Designing a small binder for a response regulator receiver domain

A tryptophan, with its broad two-ring side chain, is the most distinctive residue at the site considered here. It sits on a helix of a response regulator receiver domain-containing protein from Rhodobacterales, among acidic and hydrophobic neighbours. The binder is a helical miniprotein of 69 residues.

Target sequence: MANGTGSPLRDPGDRSVVIVEDDVLIAEDLAWMCRDFDLSVLETFYVGEGTAERILELAPRYVLMDVRLGGAIDGVEVARLVHDEAPSIRVVFVTGSNEPPTIQRINEDHPHRILIKPIAPQDLREAVEG

Starting binder: QSERERALERFAEFAREAVREFRRTGEKLGAKRSFFSEAREVARENPEVSREDQQAAVDRLVELLEAAQ

This is the structural model for those sequences.
């Protein structure tokens, strides 16, 4: 049975998000907020290594990306790898720091949005709706 | 007995408080955020508390909030 029908492909990722955050409690808080906004949380990743490849395979509309991931690869590097291959994926950085060097580094990757922890639900809603 | 066990007991206390807050306010998100804030502090103070322990505490909170709805 051939699986090559010409039916329109739906973009399964229009309301989809991947969360990259090494703190389980923060990741679950974010996931809960996303689901309250009717986003589909495709997966949560807790490390930077290998995560860009999985994000590209999942092809989400949004990635909530923590800057610090505890390991050799931080969230800014993951985001750069994702952007190089799929610039249409909207990366929303979530960071505990608003210090200028951190913000400057993040902005070099042209993020969709930068949110400062603790995240207000309204700010997250605006980032993924608007 | 152990620091880990004491931390897990604190997670359970925070979950019960979140349910009481939810019943008082009707706001599930606010109750969960209070739980996450307090639990994160305990997890930070107690490195023996594993990622699996934290996930179990979150799962239990969700179960309790659903039962209270």
């Amino acid at each position: 049975m051939a699986n090559g029908t010409g039916s329109p492909l739906r973009d399964p990722g229009d309301r989809s998000v991947v969360i990259v955050e090494d703190d389980v409690l923060i990741a679950e808080d974010l996931a809960w907020m996303c689901r309250d906004f009717d986003l589909s949380v495709l997966e949560t990743f807790y490390v930077g290594e290998g995560t860009a490849e999985r994000i590209l395979e999942l092809a989400p509309r949004y990635v909530l990306m923590d800057v610090r991931l505890g390991g050799a690869i931080d969230g800014v590097e993951v985001a750069r790898l994702v952007h190089d291959e799929a610039p249409s994926i909207r990366v929303v950085f979530v960071t505990g720091s608003n210090e200028p060097p951190t913000i400057q580094r993040i902005n070099e990757d042209h993020p969709h949005r930068i949110l400062i922890k603790p995240i207000a639900p309204q700010d997250l809603r605006e980032a993924v709706e608007g | 007995q152990s620091e880990r066990e004491r931390a897990l007991e604190r997670f359970a206390e925070f979950a019960r408080e979140a349910v009481r807050e939810f019943r008082r306010t009707g706001e599930k998100l606010g109750a969960k955020r209070s739980f996450f804030s307090e639990a994160r502090e305990v997890a930070r103070e107690n490195p023996e508390v594993s990622r699996e322990d934290q996930q179990a505490a979150v799962d239990r909170l969700v179960e309790l909030l659903e039962a209270a709805q």

All structures and outcomes here are computed, not measured: each reflects how a structure prediction model judges the interface. Every change is made to the binder, and the target's residues are always marked as such. Each design is built on the best one so far, the current lead.

1. The changes are E to L at position 21, in helix 1, and K to E at position 32, in helix 2. The starting binder has no reliable placement on the target, so neither old residue has known contacts. Does the modelled complex tighten or loosen? Prediction: It tightens, and this design becomes the current lead. E32 rests against target W32, while L21 makes no lasting contact. Losing a lysine beside the tryptophan may help, but the two changes cannot be separated.

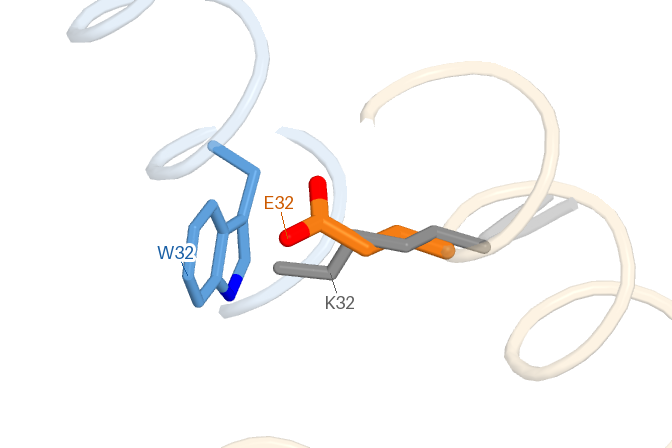
K to E at position 32 beside target W32; in all close-ups the old side chain is gray, the new one orange and the target's residues blue. The close-ups each come from a single predicted structure, whose polar contacts are dashed; the text follows the consensus of the predictions, so the two can differ.

2. This design has E to N at position 27, a loop residue clear of the target, and K to L at position 28, where the helix 2 lysine lies against target W32. Is it an improvement in predicted binding? Prediction: No, it is on par, and the lead stands. L28 keeps the tryptophan contact, N27 stays clear, and binder L29 loses touch with target P121. Leucine probably does the same job as the lysine's carbon chain.

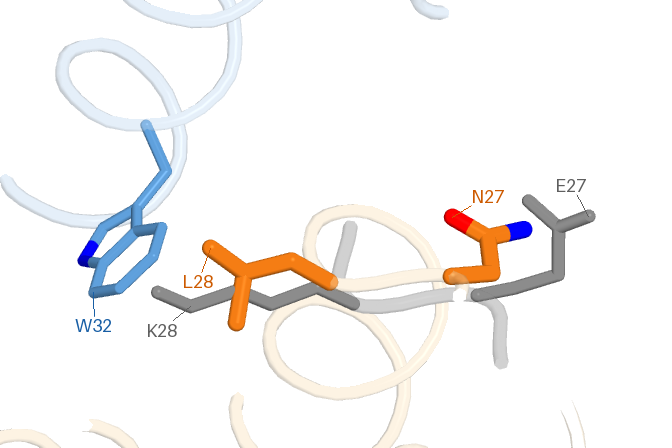
K to L at position 28 and E to N at position 27, with target W32.

3. Here the changes are R to G at position 33, in helix 2, and V to I at position 62, in helix 3. R33 forms a salt bridge with target D29, packs against target M33 and P121, and hydrogen-bonds to the backbone of target I119. V62 touches target W32. Is modelled binding unchanged? Prediction: No, it drops sharply, and the binder has no dependable placement. Glycine supplies none of arginine's interactions and tends to destabilize helices, making it the likelier cause, though I62 may contribute.

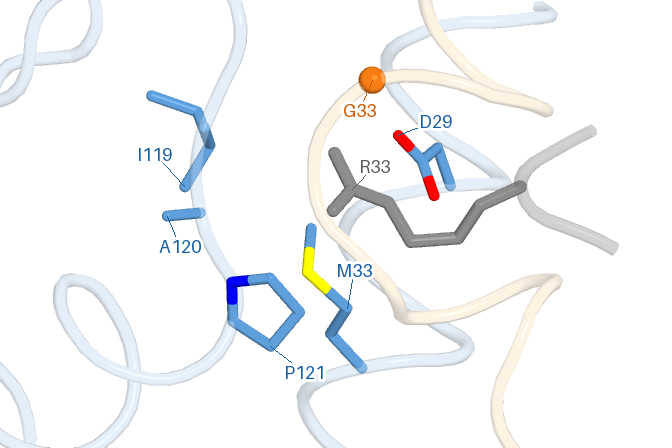
R to G at position 33, drawn on the earlier design's pose, with target D29, M33, I119 and P121.

4. The single change is E to P at position 32, where the glutamate lies against target W32. Does the modelled complex tighten or loosen? Prediction: It tightens, giving a new lead. P32 keeps the contact, binder Q55 now meets target V24, and binder K28 leaves the tryptophan. Proline often disrupts helices, but a compact, uncharged side chain may suit the aromatic ring better than a carboxylate does.

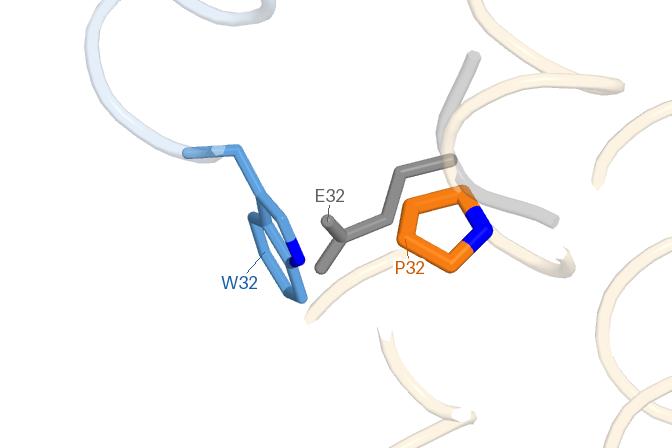
E to P at position 32, with target W32.

5. Both changes fall in helix 2: F to I at position 36 and R to P at position 40. F36 lies over target E28 and D29, and R40 over target L25 and I26. Does this improve on the current lead? Prediction: No, it is a large step backward, with no trustworthy docking. Isoleucine lacks the flat ring, and proline both removes a long side chain and may distort the helix. Either could be responsible.

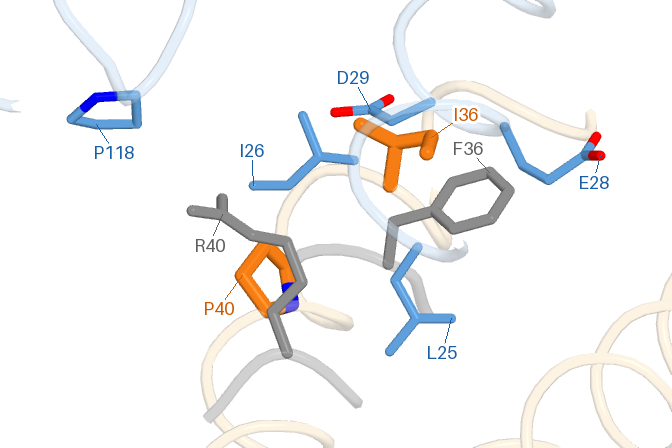
F to I at position 36 and R to P at position 40, drawn on the earlier design's pose, with target L25, I26, E28 and D29.

6. This design has P to A at position 32 and R to K at position 51, in helix 3. P32 touches target W32. R51 packs against target V24 and grips target D22 through a salt bridge and a hydrogen bond to its backbone. Is modelled binding unchanged? Prediction: No, it rises greatly, and both changes enter the lead. A32 keeps the tryptophan contact, and K51 retains the hydrogen bond and packing without the salt bridge. Binder K28 and L29 now reach target W32, and L29 also meets target D36. Small, helix-friendly alanine may let helix 2 settle closer, although the lysine could share the credit.

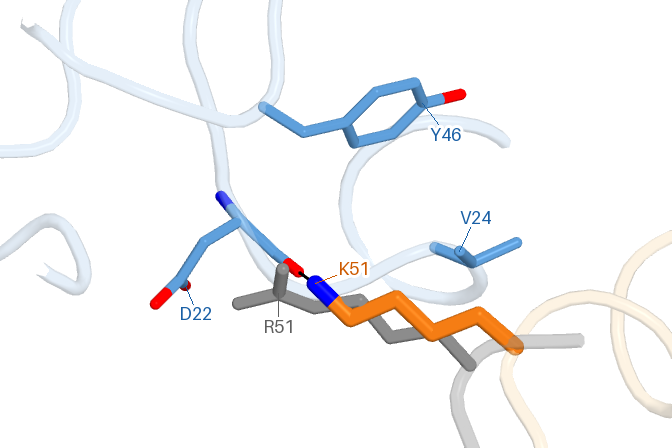
R to K at position 51, with target D22, V24 and Y46.

7. The changes are K to W at position 28, which touches target W32, and R to F at position 33, which holds target D29, M33, I119 and P121. Does the modelled complex tighten or loosen? Prediction: It loosens greatly, leaving the binder's position uncertain. Phenylalanine can form neither the salt bridge nor the hydrogen bond, and the new tryptophan may add crowding.

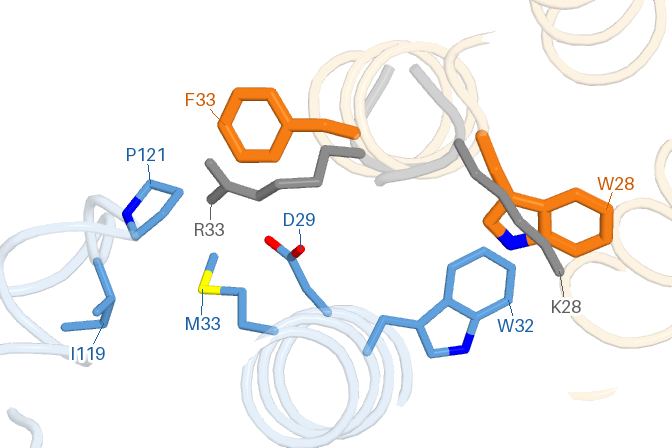
R to F at position 33 and K to W at position 28, with target D29, W32, M33, I119 and P121.

8. The only change is R to F at position 40, where the arginine lies along target L25 and I26. Is this an improvement in predicted binding? Prediction: No, it is far worse, and no convincing complex forms. Hydrophobic neighbours might seem to invite a ring, but target D23 is also close. A flexible chain with a positive tip probably serves this mixed surface better.

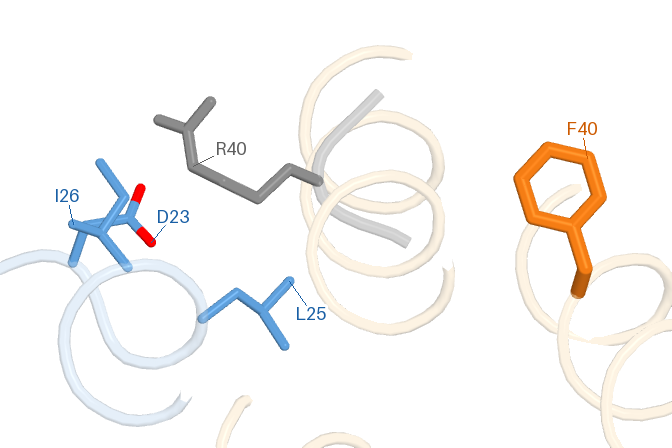
R to F at position 40, drawn on the earlier design's pose, with target D23, L25 and I26.

9. The change is A to E at position 39, in helix 2, where the alanine sits against target L25. Is modelled binding unchanged? Prediction: No, it falls steeply, and the binder loses its defined placement. Glutamate probably forces both bulk and charge into a close hydrophobic contact.

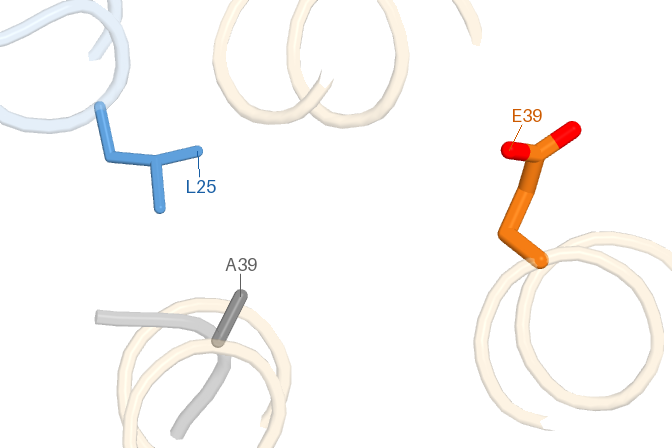
A to E at position 39, drawn on the earlier design's pose, with target L25.

10. This design has K to F at position 28, beside target W32, and A to T at position 43, a helix 2 residue that just grazes target L25. Does the modelled complex tighten or loosen? Prediction: It loosens, so the lead stays. Both new residues keep the old contacts, but binder A32 leaves target W32 as binder V62 reaches it, and binder Q54 leaves target L25. Extra bulk at either position may shift the helices.

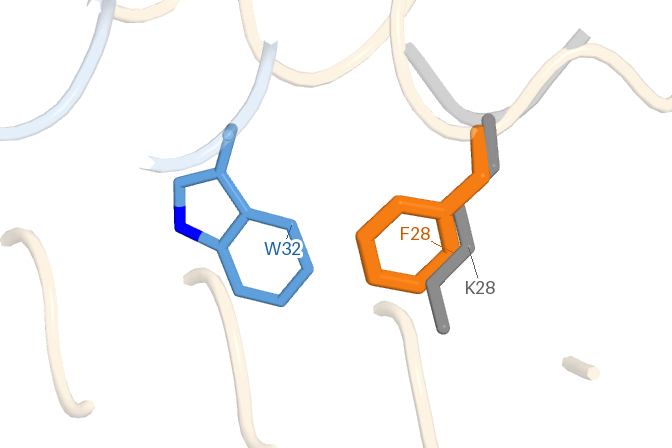
K to F at position 28, with target W32.

11. The single change is F to E at position 36, whose ring now spans target E28, D29 and W32. Does this improve on the current lead? Prediction: No, it is much worse, with no reliable docking. The change removes a broad packing surface and probably sets a negative charge against two acidic target residues.

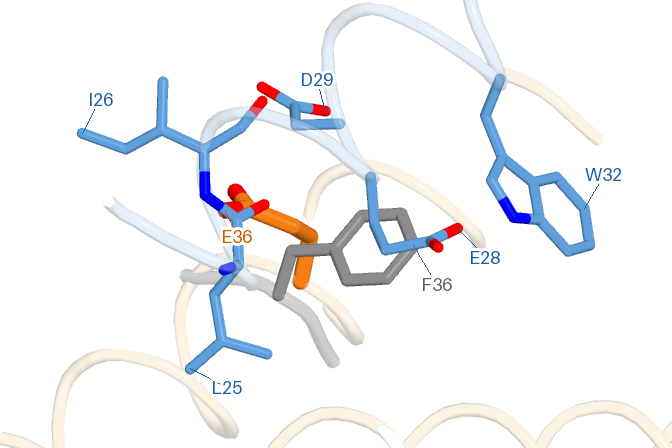
F to E at position 36, drawn on the earlier design's pose, with target E28, D29 and W32.

12. The changes are R to V at position 33 and K to V at position 51. R33 pairs with target D29 and reaches target M33, I119 and P121, while K51 contacts target V24 and the backbone of target D22. Is modelled binding unchanged? Prediction: No, it drops sharply, and the binder finds no settled position. Valine is short and its side chain cannot donate hydrogen bonds, so the likely problem is lost polar contacts at one or both ends of the site.

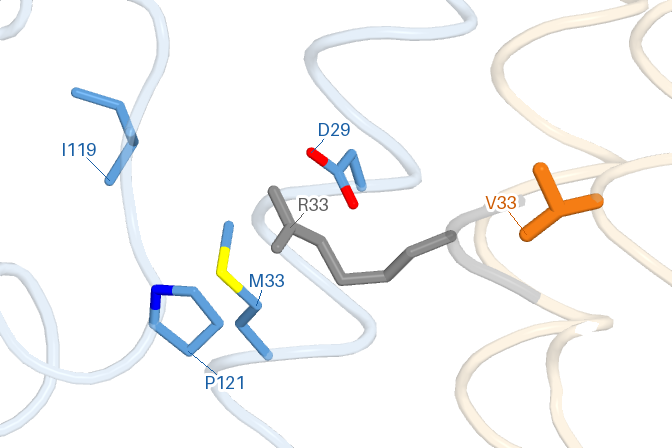
R to V at position 33, drawn on the earlier design's pose, with target D29, M33, I119 and P121.

13. This design has F to I at position 11, in helix 1 away from the target, and Q to I at position 55, in helix 3, where the glutamine only brushes target V24, E28 and Y46. Does the modelled complex tighten or loosen? Prediction: It tightens, and both changes join the lead. I55 packs against target V24, while I11 stays off the interface. The hydrophobic pairing is the more direct explanation, though I11 could act through the binder's fold.

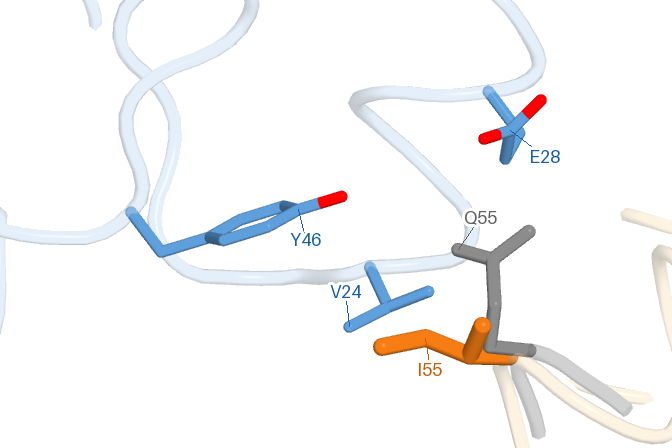
Q to I at position 55, with target V24, E28 and Y46.

14. The changes are R to E at position 16, in helix 1 with no lasting target contact, and K to L at position 28, against target W32. Is this an improvement in predicted binding? Prediction: No, it is about level, and neither change is kept. E16 stays clear and L28 touches the tryptophan. As in design 2, position 28 appears not to need a charge.

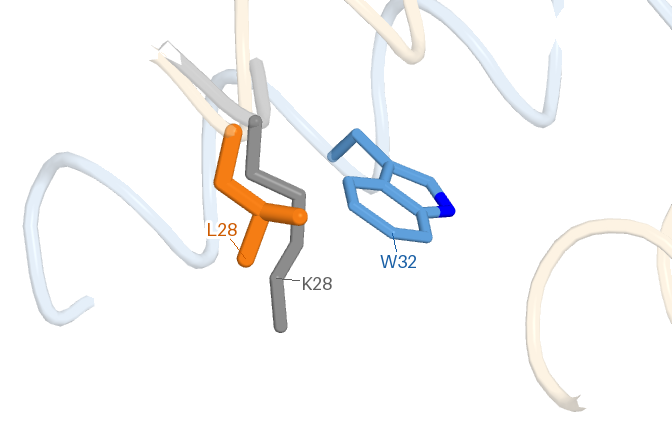
K to L at position 28, with target W32.

15. Here the changes are A to L at position 32, against target W32, and A to L at position 43, which has no stable target contact in this lead. Is modelled binding unchanged? Prediction: No, it goes down. L32 touches target W32 and L43 reaches target L25, while binder I55 gains target Y46 and binder V62 gains target W32. However, binder A39 and Q54 lose target L25, and binder L65 loses target W32. One or both leucines probably wedge established contacts apart.

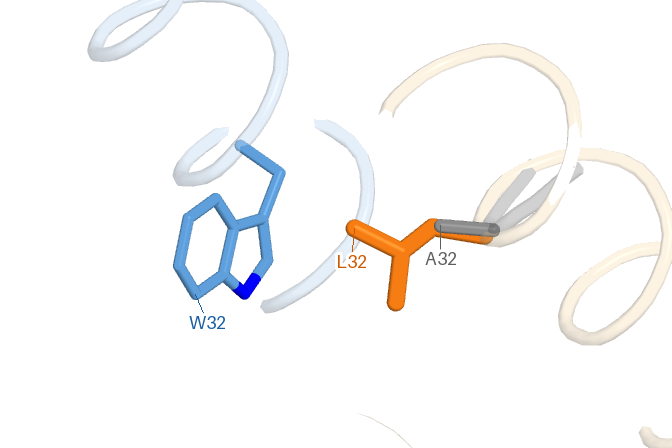
A to L at position 32, with target W32.

16. This design has F to M at position 36, over target E28, D29 and W32, and K to Q at position 51, against target D22 and V24. Does the modelled complex tighten or loosen? Prediction: It loosens, and the lead stays. Both new residues keep the same partners, including the backbone hydrogen bond, so the contacts do not explain the decline. Losing the rigid ring or the positive charge may matter.

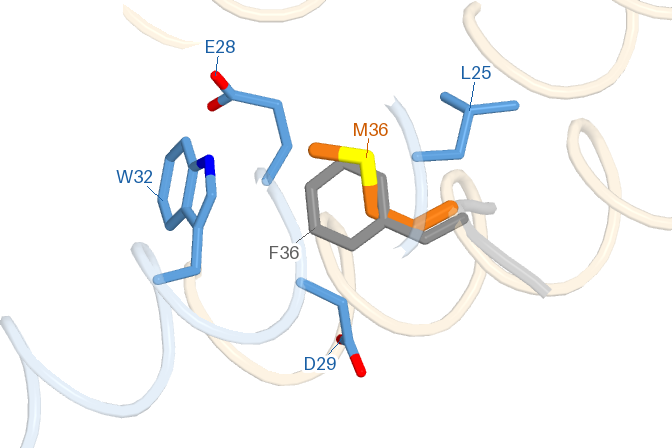
F to M at position 36, with target L25, E28, D29 and W32.

17. The changes are A to G at position 12 and R to A at position 20, both in helix 1 and without lasting target contacts. Does this improve on the current lead? Prediction: No, it is on par, and the lead is retained. Neither new residue engages the target, which probably explains the tolerance.

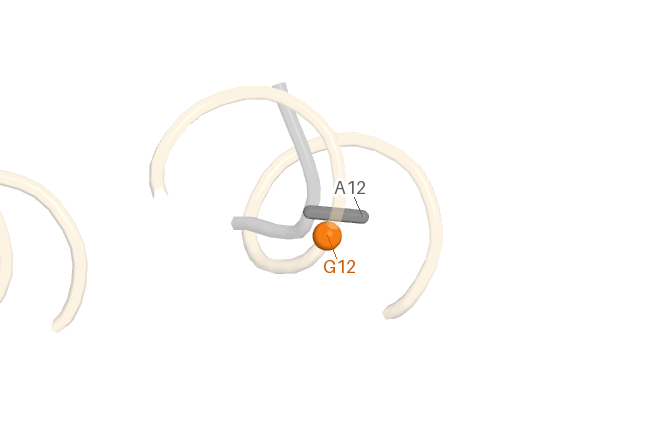
A to G at position 12, with no target residue near enough to draw.

18. The single change is L to W at position 65, in helix 3, where the leucine packs against target W32. Is modelled binding unchanged? Prediction: No, it goes down. W65 makes no lasting target contact, and binder L61 meets target W32 instead. The large ring apparently does not fit where leucine does.

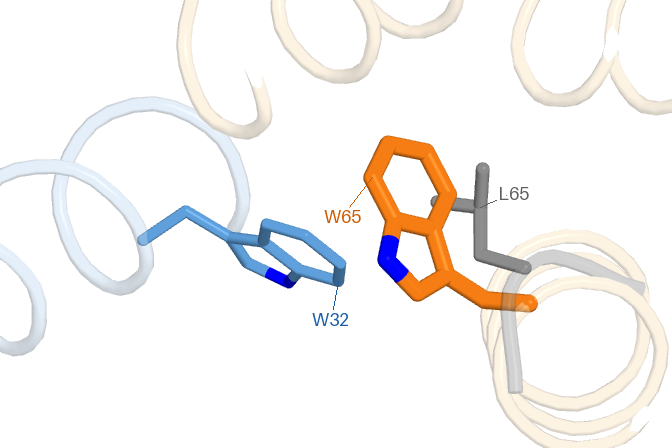
L to W at position 65, with target W32.

Design 13 is the best overall, with a confidently modelled interface and far better predicted binding than the start. It carries F to I at position 11, E to L at position 21, K to A at position 32, R to K at position 51 and Q to I at position 55.

Final binder: QSERERALERIAEFAREAVRLFRRTGEKLGAARSFFSEAREVARENPEVSKEDQIAAVDRLVELLEAAQ

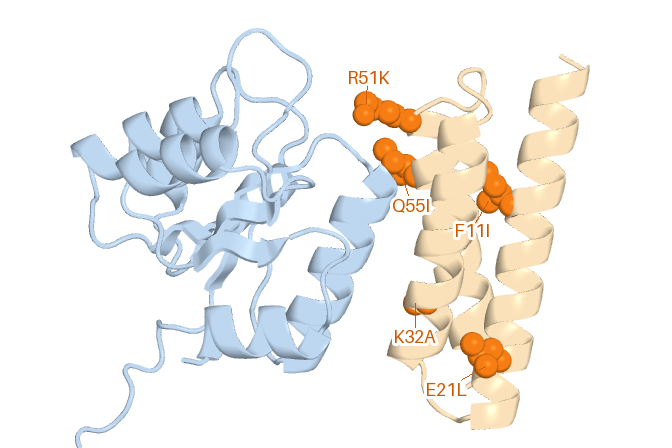
The whole final complex, with the target pale blue, the binder pale orange and side chains that differ from the start as orange spheres.

The predictions favor an interface carried by binder helices 2 and 3, with modest side chains gathered around target W32. Binder position 32 does best as alanine, in a design that also introduces K51. Position 28 accepts lysine or leucine, and leucines at 29 and 65 complete the cluster. Binder F36 lays its ring across target E28, D29 and W32, with binder V58 also against target E28. Target V24 and L25 are best served by binder I55, Q54 and a small A39.

The predictions also favor long, positive side chains around this packing. Binder R33 pairs with target D29 and bonds to the backbone of target I119; every design lacking it fares far worse, though each has a second change. Binder R40 covers target L25 and I26 and, in the final complex, forms a salt bridge with target D23. Binder K51 reaches the backbone of target D22.

The models argue against replacing either arginine with a nonpolar residue, placing glutamate at 36 or 39, or putting tryptophan at 65. With less certainty, since the changes come in pairs, they also disfavor aromatic rings at 28 and added bulk at 32 or 43.